Target, Mini-ribonuclease 3: MNPLECNGRTLAFLGDAVWSLAVRDFLVQEGQGKGKMLQKLSISYVSAKSQARFYSLLHEESFFTEEEEATYRRGRNGNTGSVPNNTDVVTYRMSTGFEAILGALYLENNQERIRQIWDKVRTL

Starting antibody Fv, numbered sequentially along each chain: VH: EVQLVESGAEVKKPGSSVKVSCKASGDDFLILIISWVRQAPGQGLEWMGGIFAGLSKTNYAQKFQGRVTITADESTSTAYMELSSLRSEDTAVYYCARELRLGFIGEIRDAYLLVWGQGTTVTVSS VL: QSALTQPASVSGSLGQSVTISCTGSSSNLGGGYFASWYQQHPGKAPNLMIYDSNRASGVSNRFSGSKSGNTASLTISGLQAEDEADYYCSSSAGGKQIVFGGGTKLTVL

Here is the predicted structure of the unmutated complex.
Amino acid sequence: MNPLECNGRTLAFLGDAVWSLAVRDFLVQEGQGKGKMLQKLSISYVSAKSQARFYSLLHEESFFTEEEEATYRRGRNGNTGSVPNNTDVVTYRMSTGFEAILGALYLENNQERIRQIWDKVRTL
Amino acid sequence: EVQLVESGAEVKKPGSSVKVSCKASGDDFLILIISWVRQAPGQGLEWMGGIFAGLSKTNYAQKFQGRVTITADESTSTAYMELSSLRSEDTAVYYCARELRLGFIGEIRDAYLLVWGQGTTVTVSS
Amino acid sequence: QSALTQPASVSGSLGQSVTISCTGSSSNLGGGYFASWYQQHPGKAPNLMIYDSNRASGVSNRFSGSKSGNTASLTISGLQAEDEADYYCSSSAGGKQIVFGGGTKLTVL
């Protein structure tokens, strides 16, 4: 499927699953902790605040391509529906933008770029 | 970038223990993996073990199993390595290092040591 | 005895290239784990140079890493006086272990 045929909200929906899988795979393989501990630690990677921070830091380093930045803006500027409790709208929109990048890369079958983003985030 | 600062030099007698600290700078200590590596005078590097701070999950090199205890304290963002039953051959510089484990979904994880502390000299003499 | 075998010393003249080998076994490099390489100047902590074929941040493109089977290689081109140091290879091993080579002293002539 061509990512340009998807709105940013749809790309973020997919990207959330892509990113969550990478996070869970990492935590299970490296930590082997109790389920509640694994969920608590996953917040460092999957929370809207964390994802907004990841985008901001990588953007400052010019890590993303122009196409990826355009996809981010489609996710950030899209209609988000309900905003989760305890999360401000700006942070939530930024996290949606970050996830939209991942969703688009997944639809393009660009696993190598998803890996690069994941590996880079873990150095932050 | 994460920075690691270790505690000061120590002089110890055989049979005692030493506890070296490694303070990490940064906001997210719980996701750090801290490894400990030692180097005796004129010798090579020797991995001792490490800890995934947030899970308190440790892995030890077999050579040190039973003598080394690695811990982490979230409230101070500090990892500790305690080596017991010290002998003269334990005289060495002890480094902490931030371990990164790379690998994507379903892949084998490969580790490397990205950031190193300055080292702590431990001298064991009677 | 180191789990990874390195030559004890290598030497090269200014401007030349040198290659440092690191040979492991099926439990580490031969099991599909990549190598990492560390440079250590006297009295200082080791510094990461290479992980797999990637250079660490700030490392000169004169340094490159490769691996074939259970042997990894660090190549330093255009040798400079400051390259004179000890070099260690490292690899993961099964059971979440990390192993090091015995180190190689590089002398720049």

All structures and binding effects described here were computed, not measured.

## Trial 1: heavy Phe52Glu

Heavy Phe52 in CDR-H2 lay against target Phe26, Leu27 and Glu30. Swapping it for glutamate was predicted to worsen binding relative to the starting design, which remained the incumbent. No reliable pose emerged, but an acid probably suited neither the hydrophobic patch nor target Glu30.

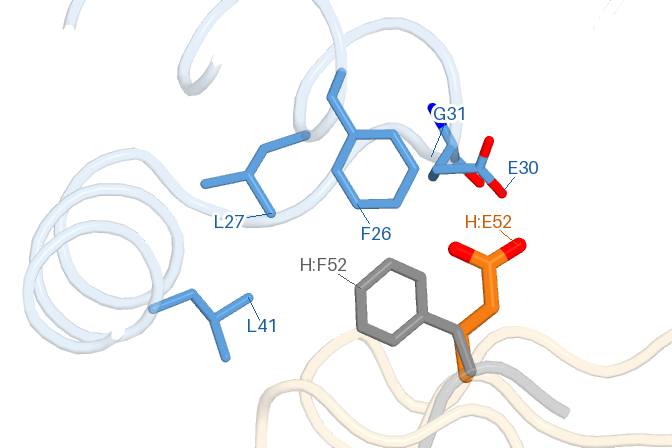
Heavy Phe52Glu, with the old side chain gray, the new one orange, and target residues including Phe26, Leu27 and Glu30 blue. Dashes in these pictures mark polar contacts in a single prediction; only those that persist from model to model count as bonds in the text.

## Trial 2: heavy Leu100Tyr

Heavy Leu100 in CDR-H3 rested on target Thr123. The tyrosine mutant looked like a step backward in the prediction. Its placement was uncertain, though the ring may have been too bulky here.

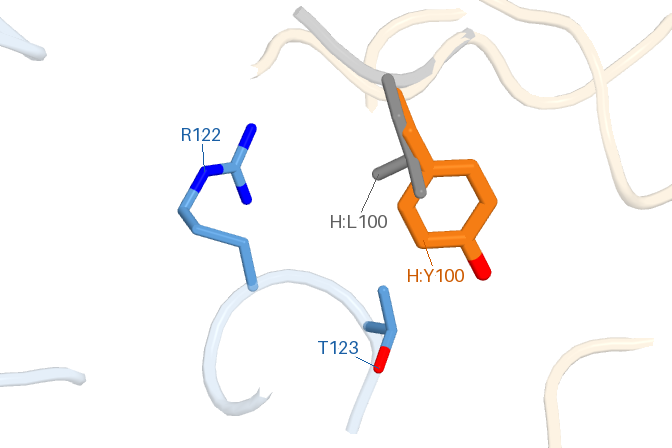
Heavy Leu100Tyr beside target Arg122 and Thr123.

## Trial 3: heavy Gly54Val

Heavy Gly54 in CDR-H2 only grazed target Met37 and Leu41. The valine swap was classed as reducing predicted affinity. It gave no dependable structure; possibly the loop needed glycine's small size or backbone freedom.

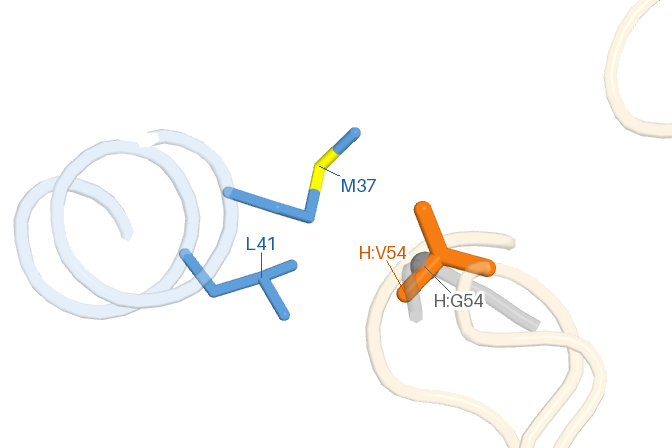
Heavy Gly54Val near target Met37 and Leu41.

## Trial 4: heavy Ile105Val

Heavy Ile105 in CDR-H3 sat against target Leu21, Ala22 and Asp25. Grafting valine onto the incumbent left its modelled grip about the same, and isoleucine stayed. Valine gave up target Ala22 but apparently covered enough of the helix. Elsewhere, light Lys96 gained a salt bridge to target Glu30, while heavy Glu107 lost its bridge to target Arg115.

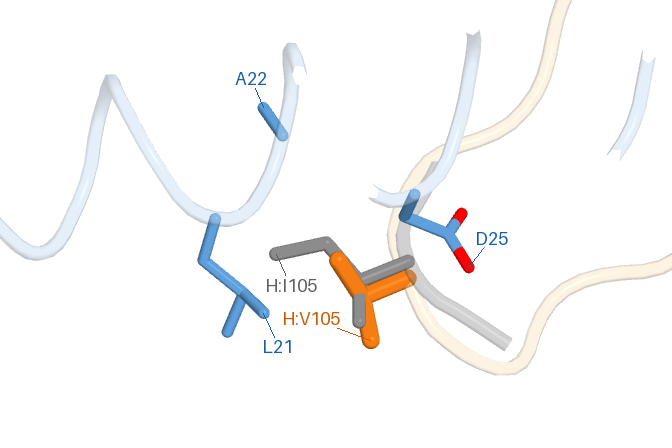
Heavy Ile105Val with target Leu21, Ala22 and Asp25.

## Trial 5: heavy Arg101His and Arg109Asn

Both CDR-H3 arginines formed salt bridges with target Glu30. Heavy Arg109 also paired with target Asp25, and the heavy Arg101 backbone hydrogen-bonded to target Arg122. Together, the swaps were predicted to weaken binding. The complex could not be placed reliably. Losing positive charge beside these acids was a plausible cause, though neither swap was tested alone.

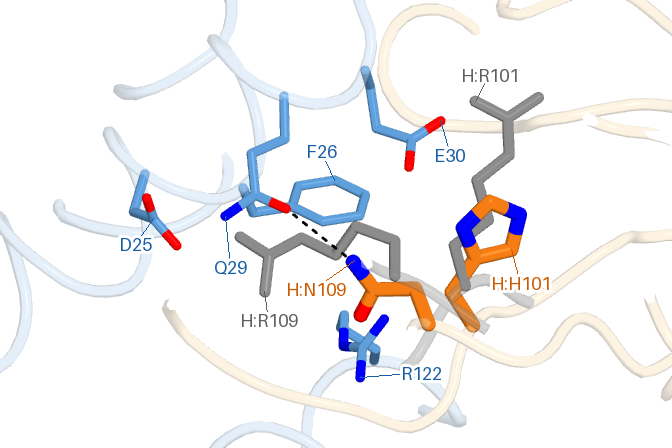
Heavy Arg101His and Arg109Asn near target Asp25, Glu30 and Arg122.

## Trial 6: heavy Gly54Arg

Arginine replaced heavy Gly54, which had skimmed target Met37 and Leu41. As modelled, this mutant looked like a setback. Its contacts were unresolved, but a long, charged side chain failing as valine had suggested a need for glycine itself.

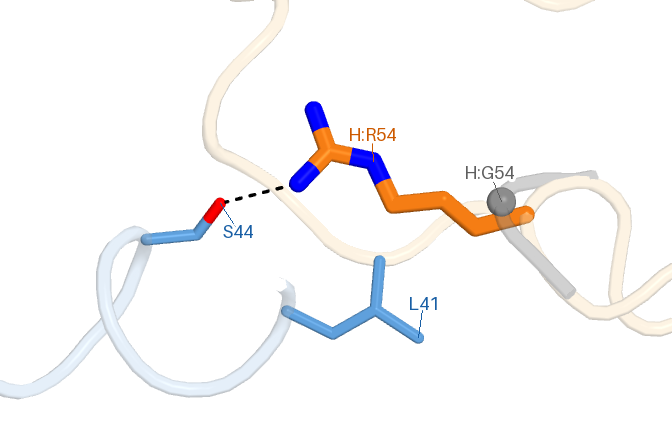
Heavy Gly54Arg beside target Leu41 and Ser44.

## Trial 7: heavy Leu30Asn and Leu100Asp

Heavy Leu30 in CDR-H1 touched target Leu41, and heavy Leu100 touched target Thr123. The computed verdict on the pair was lower affinity. No trustworthy pose resulted. Either polar replacement might have sacrificed useful hydrophobic packing.

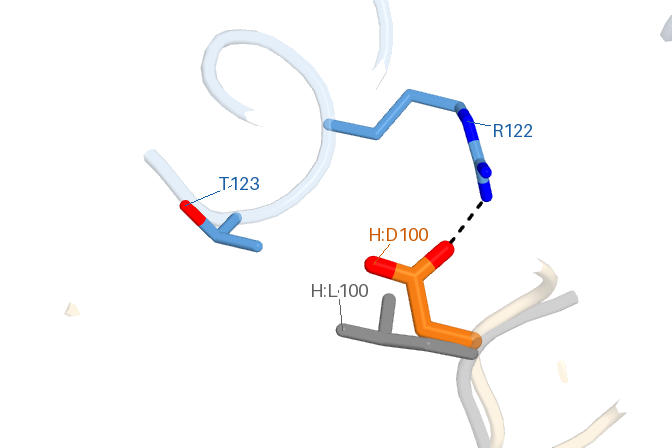
Heavy Leu100Asp with target Arg122 and Thr123.

## Trial 8: heavy Gly54Arg and Leu102Phe

Heavy Gly54 brushed target Met37 and Leu41, while heavy Leu102 in CDR-H3 leaned on target Asp119. Adding both swaps loosened the incumbent's predicted grip. The geometry remained uncertain. Since heavy Gly54Arg had been unfavorable alone, the trial said little about the phenylalanine.

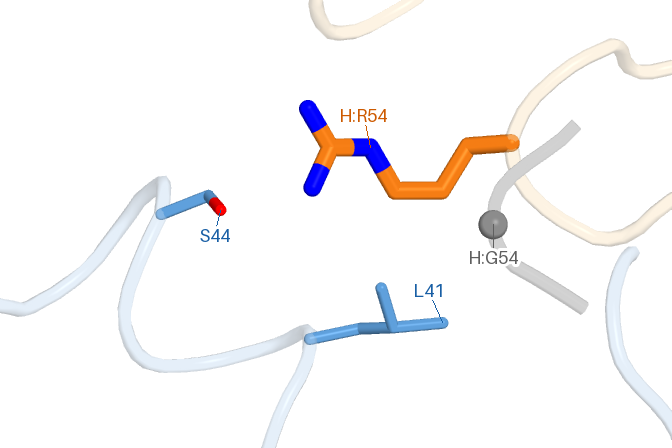
Heavy Gly54Arg near target Leu41 and Ser44.

## Trial 9: heavy Arg109Met

Heavy Arg109 made salt bridges with target Asp25 and Glu30. Methionine was predicted to leave binding roughly unchanged and was not kept. It settled against target Phe26 and Gln29, so nonpolar packing may have offset the lost charge pairing.

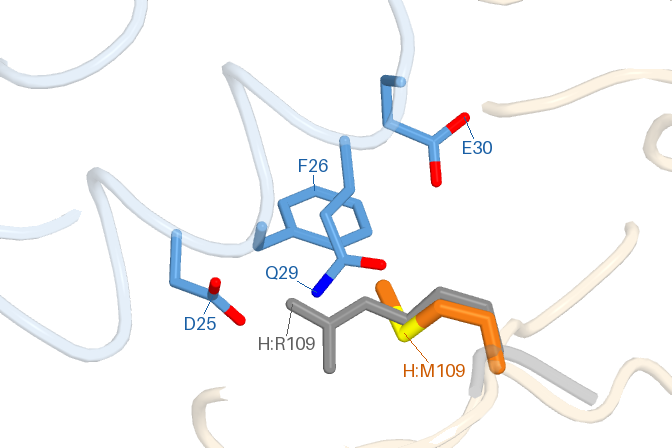
Heavy Arg109Met among target Asp25, Phe26, Gln29 and Glu30.

## Trial 10: heavy Leu55Phe

Heavy Leu55 in CDR-H2 contacted target Gly31, Met37 and Leu41. The phenylalanine mutant looked like a large improvement in predicted binding and became the incumbent.

The ring kept those contacts and also reached target Leu27, Glu30, Lys34 and Leu38, probably filling a largely hydrophobic hollow between helices more completely. Light Lys96 traded a hydrogen bond to the target Glu30 backbone for a salt bridge with that residue. Heavy Leu30 lost contact with target Leu41, as did heavy Phe52 with target Leu27.

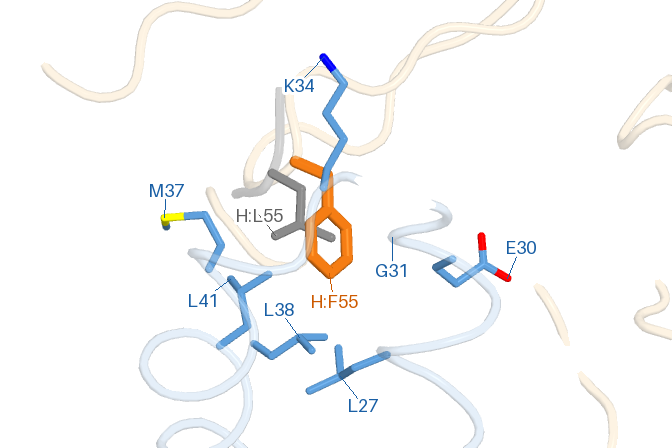
Heavy Leu55Phe amid target Leu27, Met37, Leu38 and Leu41.

## Trial 11: heavy Gly54Phe

Heavy Gly54 still made only glancing contact with target Met37 and Leu41. Phenylalanine was classed as sharply reducing predicted affinity. No credible pose was found; a ring here may have crowded or distorted the loop carrying heavy Phe55.

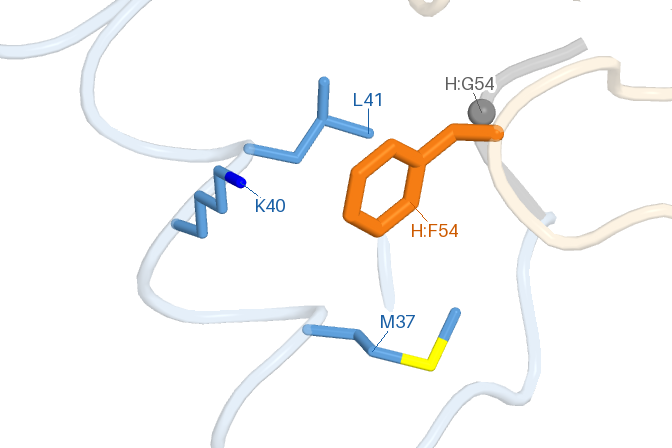
Heavy Gly54Phe beside target Met37, Lys40 and Leu41.

## Trial 12: heavy Phe55Ser

Heavy Phe55 occupied the hollow lined by target Leu27, Met37, Leu38 and Leu41. Putting serine there greatly loosened the incumbent's modelled grip. Serine hydrogen-bonded to the target Gly31 backbone, and heavy Asp27 gained a salt bridge to target Arg53, but these apparently could not replace the buried ring.

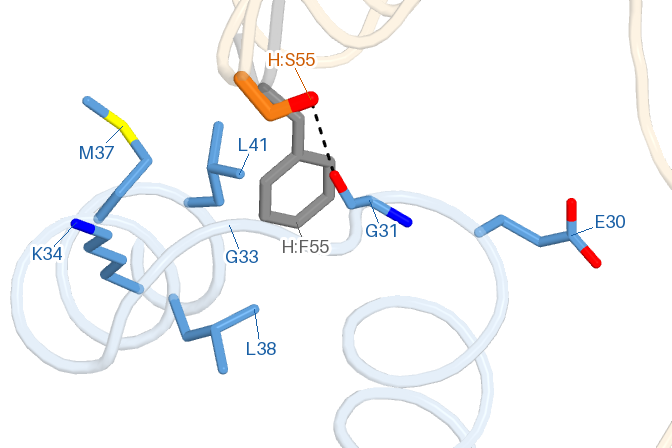
Heavy Phe55Ser with target Gly31, Met37, Leu38 and Leu41.

## Trial 13: heavy Phe52Ser

Heavy Phe52 now pressed on target Phe26 and Glu30. Serine was predicted to make binding far worse. Its contacts could not be assigned. With both glutamate and serine unfavorable, loss of aromatic packing was the likeliest shared cause.

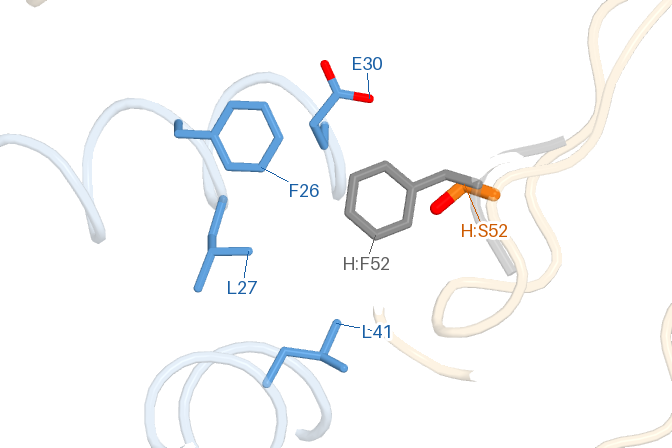
Heavy Phe52Ser near target Phe26, Leu27 and Glu30.

## Trial 14: heavy Ile33Arg and Leu102Glu

Heavy Ile33 in CDR-H1 scarcely reached target Glu30, and heavy Leu102 rested on target Asp119. In the prediction, the double mutant looked like a step down.

Heavy Arg33 formed a salt bridge with target Glu30, but heavy Arg101 lost its own. Heavy Glu102 sat against the like-charged target Asp119, and heavy Arg109 came close to target Arg122. Heavy Phe55 also lost target Leu27 and Lys34 while gaining target Gly33. Repulsion and altered packing may both have mattered, and neither swap could be singled out.

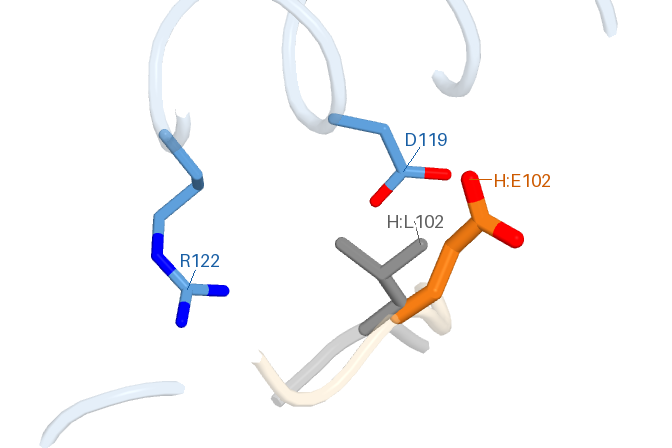
Heavy Leu102Glu beside target Asp119 and Arg122.

## Trial 15: heavy Phe104Tyr and Tyr112Phe

In CDR-H3, heavy Phe104 nestled against target Ile114, Arg115 and Trp118, while heavy Tyr112 hardly met target Thr123. The pair was classed as enhancing predicted affinity, and both swaps joined the incumbent.

Heavy Tyr104 preserved the ring's packing, reached target Ala22 and hydrogen-bonded to target Gln111. Heavy Phe112 remained peripheral. The heavy Gly103 backbone gained hydrogen bonds to target Trp118 and Asp119, and heavy Arg98 shifted a hydrogen bond from the backbone of target Thr123 to that of Leu124. The new hydroxyl offered a plausible explanation, but no variant isolated it.

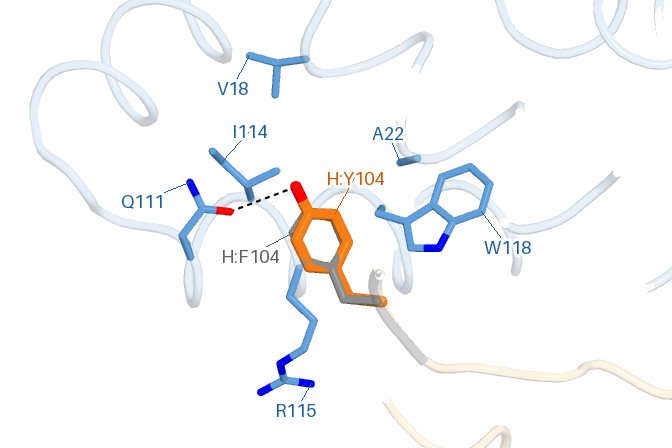
Heavy Phe104Tyr among target Ala22, Gln111, Ile114, Arg115 and Trp118.

## Trial 16: heavy Gly54Glu

Heavy Gly54 lay at the fringe of target Met37 and Leu41. Grafting glutamate onto the incumbent weakened its computed grip severely. Glutamate packed against both residues and formed a salt bridge with target Lys40, yet heavy Phe55 lost target Leu27 and heavy Leu30 lost target Lys40. As with the other replacements here, adding a side chain probably disturbed the loop's fit.

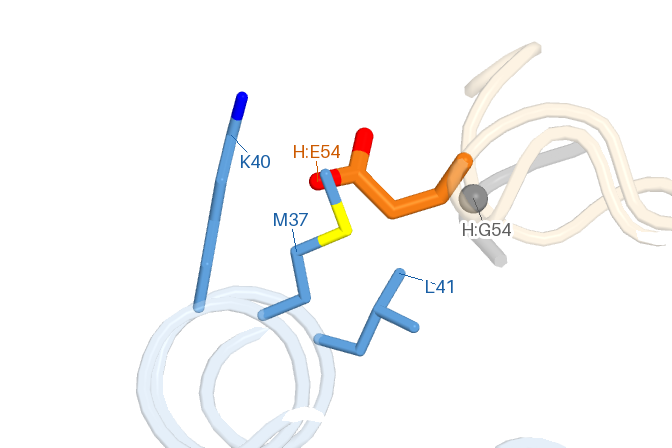
Heavy Gly54Glu with target Met37, Lys40 and Leu41.

## Trial 17: heavy Leu100Val

Heavy Leu100 now touched target Arg122 and Thr123. Valine was predicted to improve binding and was kept. It retained only the contact with target Arg122, so contacts did not explain the gain. A compact side chain may have suited the loop, consistent with tyrosine's poorer showing.

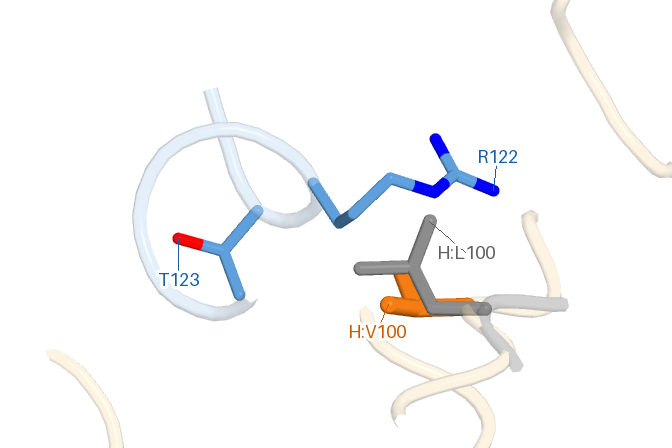
Heavy Leu100Val near target Arg122 and Thr123.

## What the predictions favored

The best design carried heavy Leu55Phe, Leu100Val, Phe104Tyr and Tyr112Phe, and was predicted to bind far better than the start.

Its sequence: VH: EVQLVESGAEVKKPGSSVKVSCKASGDDFLILIISWVRQAPGQGLEWMGGIFAGFSKTNYAQKFQGRVTITADESTSTAYMELSSLRSEDTAVYYCAREVRLGYIGEIRDAFLLVWGQGTTVTVSS VL: QSALTQPASVSGSLGQSVTISCTGSSSNLGGGYFASWYQQHPGKAPNLMIYDSNRASGVSNRFSGSKSGNTASLTISGLQAEDEADYYCSSSAGGKQIVFGGGTKLTVL

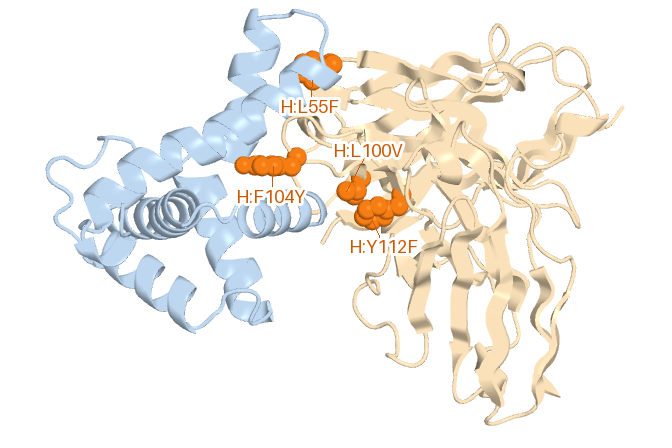
The whole final complex, with the target pale blue, the binder pale orange and side chains that differ from the start as orange spheres.

The predictions most clearly favored aromatic rings in CDR-H2: heavy Phe52 against target Phe26, and heavy Phe55 among target Leu27, Met37, Leu38 and Leu41, with glycine kept at heavy 54.

In CDR-H3, they favored compact, nonpolar valine at heavy 100, and heavy Tyr104 near target Gln111 and Trp118, tested only alongside heavy Phe112. Heavy 105 accepted isoleucine or valine, and heavy 109 arginine or methionine. Support for keeping heavy Arg101 by target Glu30, and leucines at heavy 30 and 102, came only from paired swaps.

The predictions argued against polar replacements for the CDR-H2 rings, added bulk at heavy 54 or 100 and, less certainly, an acid facing target Asp119. New salt bridges did not rescue variants that disturbed the packing at heavy 55.